Target, a TraR/DksA C4-type zinc finger protein from Thaumasiovibrio: MKIIAARQDALVERIEGEFAHKRQQLEHQLVRECEGTLSPKQFADTEELILLGQHSLNSHTRELALRVERLDAAMCARRIGMYGLCADCEETIPLYDLEIDPAEPRCFECRCKHLHNEMQW

Starting nanobody, numbered sequentially along the chain: QVQLVETGGGLVQAGGSLRLSCAASGRGASRTIMAWFRQAPGTEREFVALIGLAGYALYADSVKGRFVISRDNDKNMAYLQMNSLKSEDTAIYYCGAYPLSSRRSLFGEDGYAYWGQGTQVTVSS

Folding the sequences together gives this model.
């Protein structure tokens, strides 16, 4: 089912709000990990921030980096007209799932495949 | 595309200090994470330290507290200050540059697209 424009705008607004907040949290975590040798303002490149956070020794910082990455990807999907479409198969993501997590990248079937692949060796 | 030149290697007594420099040039040099790796004979290159564009640094456990990595973005330079050197630090030290588009681990050599020629550090007892 296709998302109407007004509903999509509201979901994207939630993404943008969480992104700003979580990105700031991630910056503060990385600054803290460098014992104050950085200014939060110095992280101009979101790609660098995500990459460094994903390699942090702190599991909370790694989780923040993953969340920031997911939010950034959803914002990118909006810019290219793909928001609300599954990243794997391009089918519409159910509105119910997007109301729970507006940055959800996959439909139910592809989420099941993704979880199965993570569990295999 | 990115060219790296290490300098500052040499012979030093245990307990001493040495400062390595890495000059980066070429298109994209200012947009890379820079790292030092080292290689002793018969071993693989091992991660030593990295520094991001904003100055965020990570260190291998074996050098933490003794080595300090820094960078000067205006000059496209990275530095490795090595203090309290031990014989185990003897190796060829390589500067690597990691393009932000890479999808490989920062701690492994495979993600670093550009390397310098290496500089020998020898720590005598």
């Amino acid at each position: 089912m296709k998302i109407i424009a007004a509903r999509q705008d509201a979901l994207v607004e939630r993404i943008e709000g969480e992104f700003a907040h979580k990105r700031q949290q991630l910056e503060h975590q990385l600054v803290r990990e460098c014992e104050g040798t950085l200014s939060p303002k110095q992280f101009a490149d979101t790609e660098e921030l995500i990459l460094l956070g994903q390699h942090s020794l702190n599991s909370h910082t790694r989780e923040l980096a993953l969340r920031v990455e997911r939010l950034d990807a959803a914002m990118c999907a909006r810019r290219i007209g793909m928001y609300g479409l599954c990243a794997d198969c391009e089918e519409t993501i159910p509105l119910y799932d997007l109301e729970i997590d507006p940055a959800e990248p996959r439909c139910f079937e592809c989420r099941c495949k993704h979880l199965h692949n993570e569990m295999q060796w | 595309q990115v060219q790296l030149v290490e300098t500052g290697g040499g012979l030093v007594q245990a307990g001493g200090s040495l400062r390595l420099s890495c000059a980066a040039s070429g298109r994209g040099a200012s947009r890379t994470i820079m790292a030092w790796f080292r290689q002793a004979p018969g071993t693989e290159r091992e991660f030593v330290a990295l520094i991001g564009l904003a100055g965020y640094a990570l260190y291998a456990d074996s050098v933490k507290g003794r080595f300090v990595i820094s960078r000067d973005n205006d000059k496209n330079m990275a530095y490795l200050q090595m203090n309290s050197l031990k014989s185990e630090d003897t190796a060829i030290y390589y500067c690597g540059a990691y393009p932000l588009s890479s999808r490989r681990s920062l701690f492994g050599e495979d993600g670093y697209a550009y390397w310098g020629q290496g500089t020998q550090v020898t720590v005598s007892s």

The site combined a hydrophobic patch on the target's helices (Leu30, Leu51, Leu52), an acidic stretch (Asp45, Glu47, Glu48), His55 and a loop around Cys34. All structures and binding effects described here were computed, and none were measured. Each mutant was made from, and compared with, the reference, meaning the best design up to that point.

The predicted takeaway for G52Y with G55I was that binding deteriorated sharply. These CDR2 glycines had only grazed the target, Gly52 at Glu48 and Gly55 at Cys34, Thr37 and Leu38. The mutant had no reliable pose, perhaps because the added bulk crowded the loop.

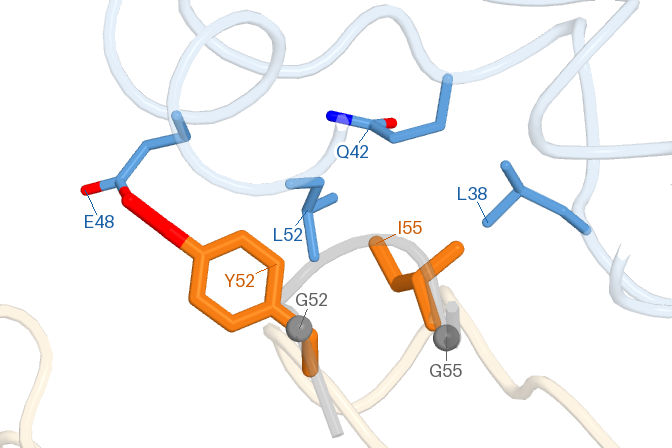
G55I and G52Y, with old side chains gray, new ones orange and target Leu38, Gln42, Glu48 and Leu52 blue. The close-ups each come from a single predicted structure, whose polar contacts are dashed; only those that persist from model to model count as bonds in the text.

As far as predicted binding went, L53R with A54R was highly detrimental. In CDR2, Leu53 had packed against target Glu48 and made a backbone hydrogen bond to it, while Ala54 touched target Phe43. Despite the nearby acids, the arginines gave no dependable pose and may have been too long to fit.

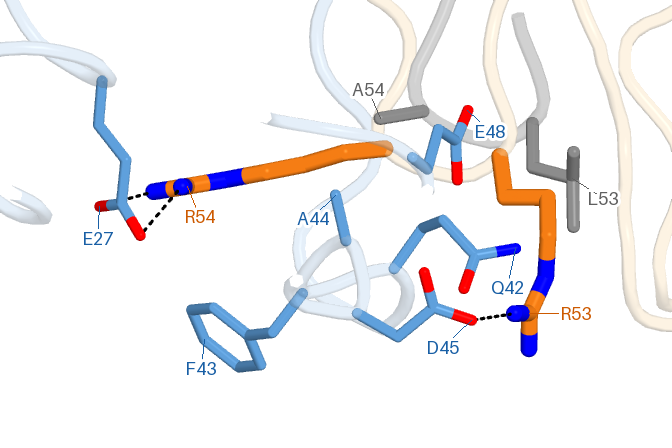
A54R and L53R near target Phe43, Asp45 and Glu48.

One would expect the I33F, L50S, G55Y, S101D mutant to bind far more weakly than the reference. Ile33 in CDR1 had rested on target Leu51 and Leu52, while the other positions made only glancing contact. No convincing complex emerged. Crowding by the rings or repulsion between Asp101 and target Glu47 could have contributed.

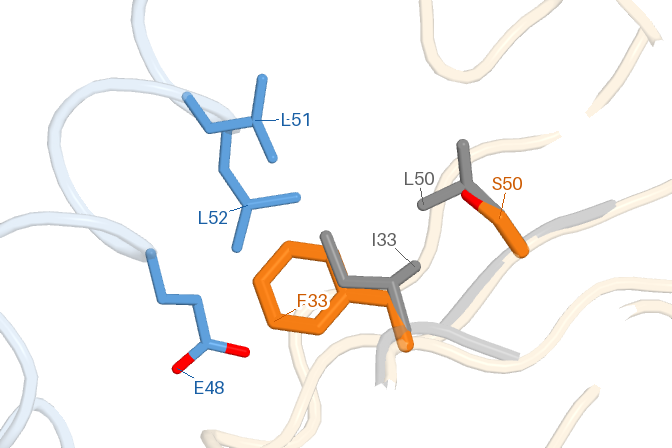
I33F and L50S laid onto the earlier pose, with target Glu48, Leu51 and Leu52.

For G52W with L106I, the prediction was a steep loss of binding. Leu106 in CDR3 had packed against target Leu51 and His55, with a backbone hydrogen bond to the latter. The mutant could not be placed reliably. A large ring at binder position 52 was again a suspect, though not tested alone.

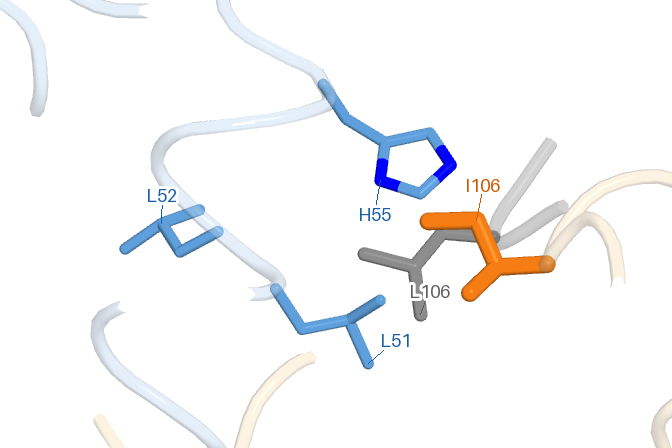
L106I beside target Leu51, Leu52 and His55.

In terms of modelled binding, S30N, A54S, Y56L and L100Y together were very harmful. Tyr56 in CDR2 had lain against target Leu30, Cys34, Leu38 and Leu52 and hydrogen-bonded to Glu33. Leucine lacks both the broad ring and the hydroxyl, which might explain the absence of a settled pose, but the binder residues touching target Phe43, Glu47 and Glu48 changed too.

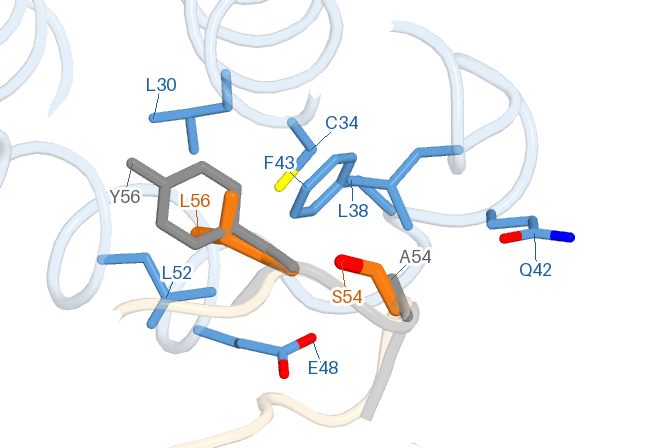
Y56L and A54S laid onto the earlier pose, with target Leu30, Cys34, Leu38 and Phe43.

The L53V, G55Q mutant was expected to bind more tightly, and became the reference. Val53 kept leucine's packing and backbone hydrogen bond with target Glu48, while Gln55 only brushed target Leu38 and Gln42. Binder Ala54 gained a backbone hydrogen bond to Glu48, suggesting that the two mutations together seated CDR2 better.

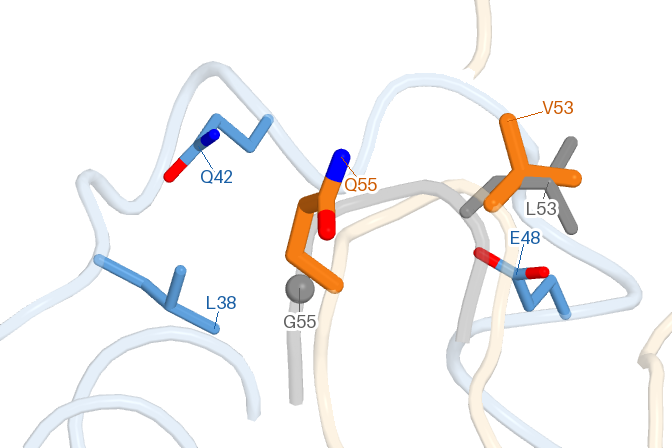
L53V and G55Q with target Leu38, Gln42 and Glu48.

The computed verdict on L50F, R103K, L106S and F107M was that binding fell steeply. Leu50 and Arg103 had contributed little direct contact, but Leu106 and Phe107 both packed against target His55. No trustworthy pose remained, possibly because a small polar serine and a flexible methionine supported this end of the interface poorly.

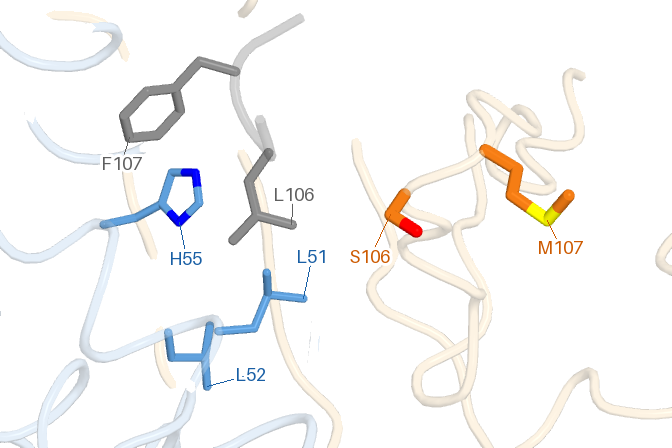
F107M and L106S laid onto the earlier pose, with target Leu51, Leu52 and His55.

For predicted binding, L100H with R103Y was strongly detrimental. In CDR3, Leu100 had packed against target Asp45 and Glu48, whereas Arg103 had no stable partner. The mutant found no credible pose. Altered packing or the loss of positive charge near an acidic surface might have been responsible.

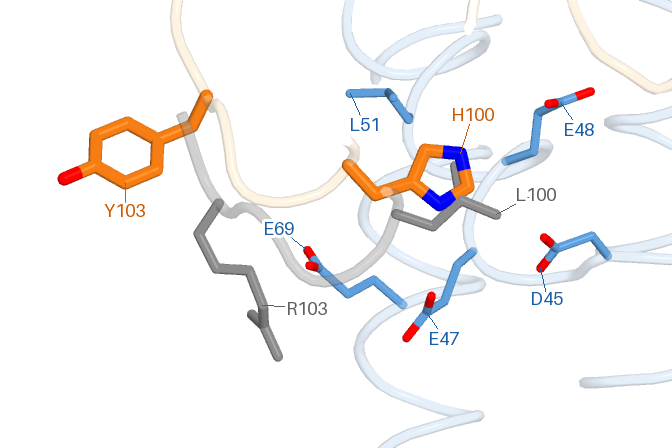
L100H and R103Y with target Asp45, Glu47, Glu48 and Leu51.

One would expect the F107I mutant to bind much more weakly. Phe107 had packed against target His55, and isoleucine made no lasting target contact. That alone seemed a small loss for so large an effect, so the aromatic ring may also have helped shape CDR3.

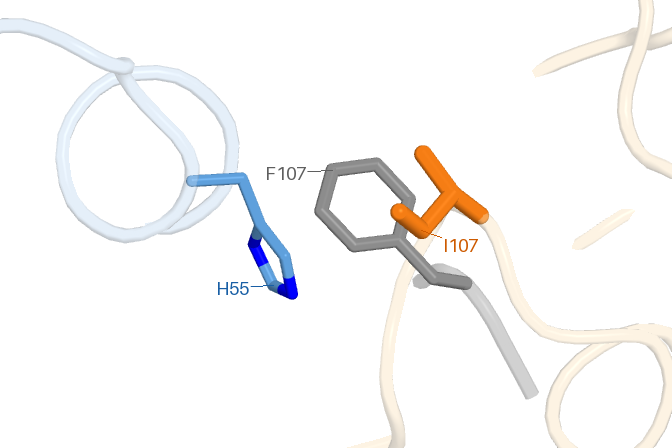
F107I beside target His55.

The takeaway for G52A was that predicted binding improved, and it was carried forward. Where glycine had skimmed target Glu48, the new methyl group packed against both Glu48 and Leu52. Binder Ile33 shifted from target Leu51 to Glu48, and Leu100 lost Asp45. Alanine apparently filled a gap too small for the rings tried earlier.

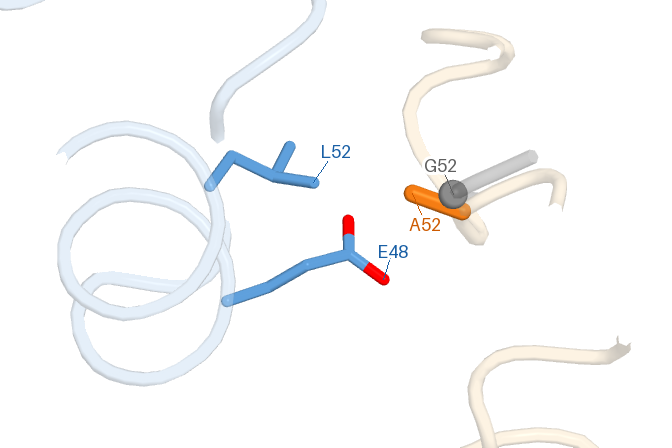
G52A with target Glu48 and Leu52.

As for modelled binding, V53F, Q55N, Y56T and F107Y were jointly very damaging, leaving no reliable pose. Threonine could hardly span the target surface that Tyr56 had covered, from Leu30 and Cys34 to Phe43 and Leu52, and Phe53 added bulk beside target Glu48. Neither explanation was isolated.

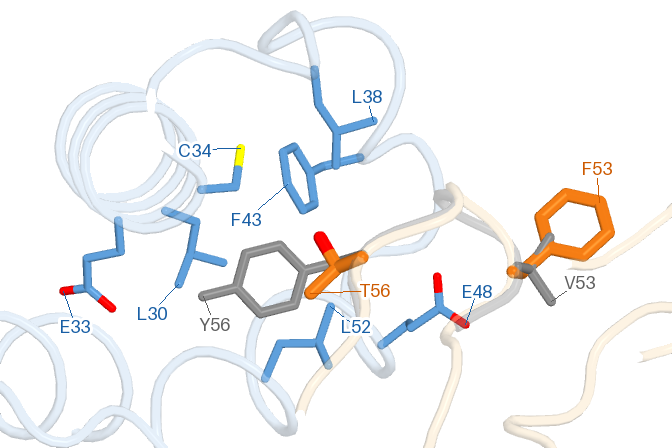
Y56T and V53F laid onto the earlier pose, with target Leu30, Cys34, Phe43, Glu48 and Leu52.

The T32V, A57L, L58W, F107Y mutant was predicted to bind more tightly, and became the reference. Ala57 and Leu58 in CDR2 had made little or no contact. Leu57 now packed against target Glu35 and Gly36, with a hydrogen bond between its backbone and that of Glu35. Trp58 covered target Glu33, Cys34, Glu35 and Leu52 and hydrogen-bonded to the Glu33 backbone, as its indole NH allows.

Binder Tyr56 gained target Val31 and Leu49, and Ala54 gained Ala44, while both lost Phe43 and Ile33 lost Glu48. Val32 made no steady contact and Tyr107 only grazed target His55, so the new CDR2 contacts were the likeliest source of the gain.

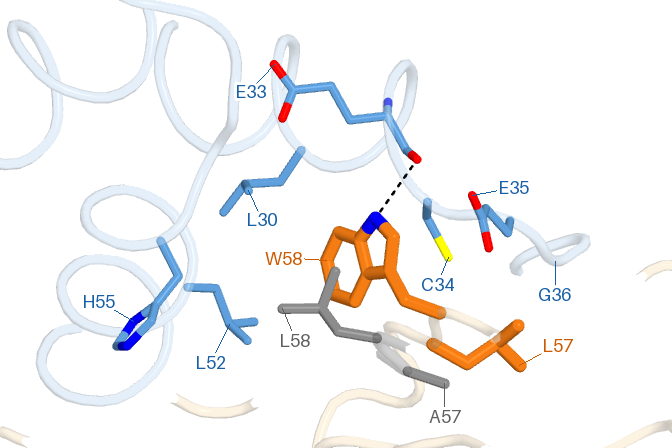
L58W and A57L with target Glu33, Cys34, Glu35, Gly36 and Leu52.

For Y98D with S105F, the forecast was that binding deteriorated severely. In CDR3, Tyr98 had leaned on target Leu51 and Ser105 had just reached His55. No dependable pose was found. Aspartate put a negative charge near a leucine and an acidic patch, although the bulk of Phe105 could also have interfered.

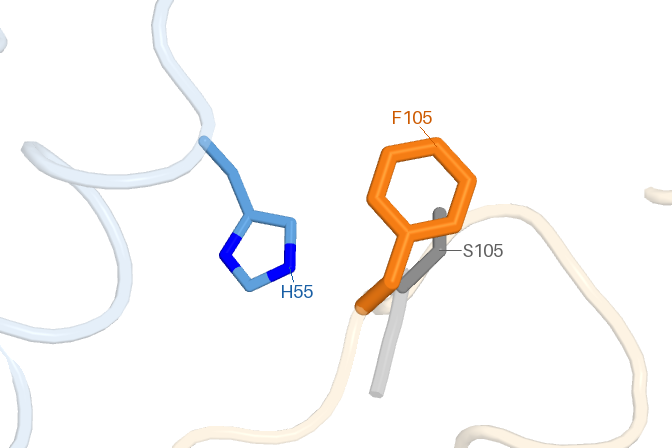
S105F laid onto the earlier pose, with target His55.

As far as predicted binding went, Y98S with L106I was roughly neutral, and the reference stayed. Ser98 retained little of tyrosine's contact with target Leu51. Ile106 packed against Leu51 and His55, perhaps compensating, though without the backbone hydrogen bond. Binder Ile33 gained target Leu52 and Leu100 lost Glu47. This tolerance pointed toward G52W as the problem in the earlier pairing with L106I.

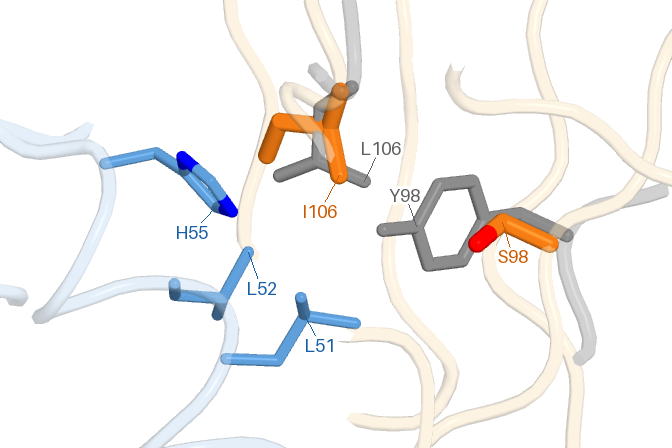
L106I and Y98S with target Leu51, Leu52 and His55.

One would expect the W58Y, L100G mutant to bind more weakly. Tyr58 kept only target Glu35, losing tryptophan's other packing and its hydrogen bond. Gly100 gave up leucine's contacts with target Glu47 and Glu48 and merely brushed Leu51. Binder Tyr56 lost target Val31 and Leu49, and Ala54 moved from Ala44 back to Phe43. A new hydrogen bond from Tyr107 to the target His55 backbone apparently did not offset the lost packing.

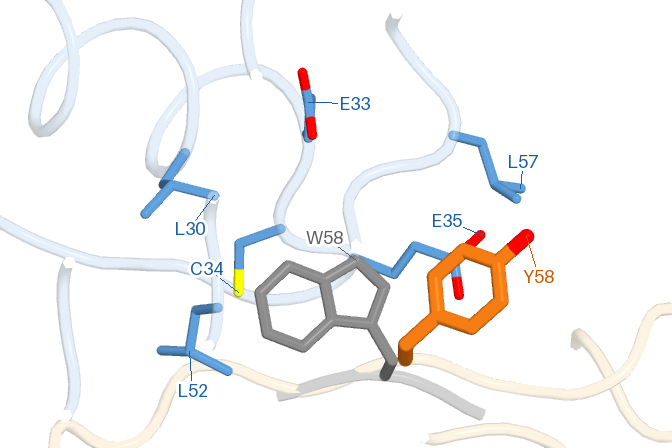
W58Y with target Glu33, Cys34, Glu35 and Leu52.

The predicted takeaway for Y56R was a drastic loss of binding, with no credible pose. Tyr56 had nestled among target Leu30, Val31, Cys34, Leu38, Leu49 and Leu52. This single mutation suggested that the hydrophobic patch needed a broad ring and could not accommodate a charge.

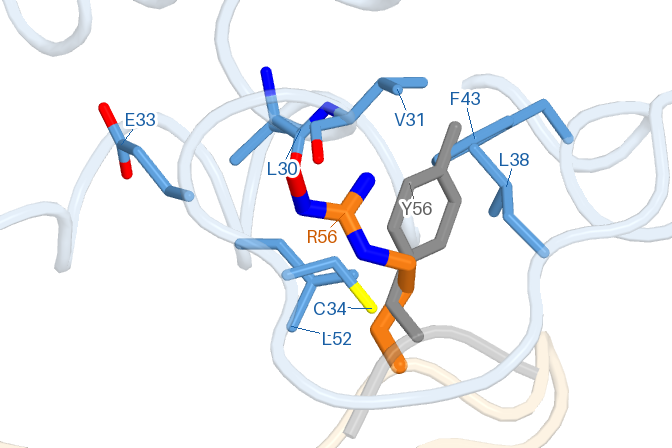
Y56R with target Leu30, Val31, Cys34, Leu38 and Leu52.

The best design carried T32V, G52A, L53V, G55Q, A57L, L58W and F107Y. It was predicted to bind far better than the start, with moderate confidence in the modelled interface.

Final sequence: QVQLVETGGGLVQAGGSLRLSCAASGRGASRVIMAWFRQAPGTEREFVALIAVAQYLWYADSVKGRFVISRDNDKNMAYLQMNSLKSEDTAIYYCGAYPLSSRRSLYGEDGYAYWGQGTQVTVSS

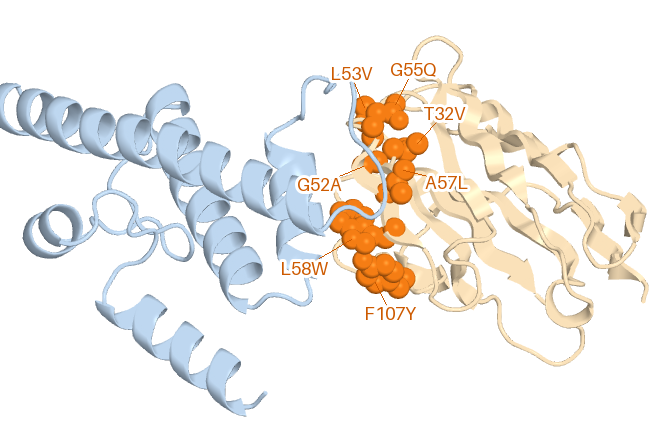
The final complex, with the target pale blue, the binder pale orange and side chains that differ from the start as orange spheres.

The predictions favored a binder anchored by CDR2, with Tyr56 in the target's hydrophobic patch and Leu57 and Trp58 along target Glu33 to Gly36. Binder Tyr59 and a salt bridge from framework Lys64 also engaged target Glu35. Near target Glu48, compact side chains were favored: Ala52, Val53 and Ala54, the last two making backbone hydrogen bonds. Around this core, the best models kept Arg31 paired with target Asp45 and Glu47, Leu100 against Glu47 and Glu48, a branched hydrophobic residue at binder position 106 against His55, and an aromatic residue at 107.

The clearest mutations to avoid were Y56R and F107I, each harmful alone in the predictions. Large rings at binder position 52, arginines at 53 and 54, and shrinking Trp58 or Leu100 were also disfavored, but only in combination with other changes.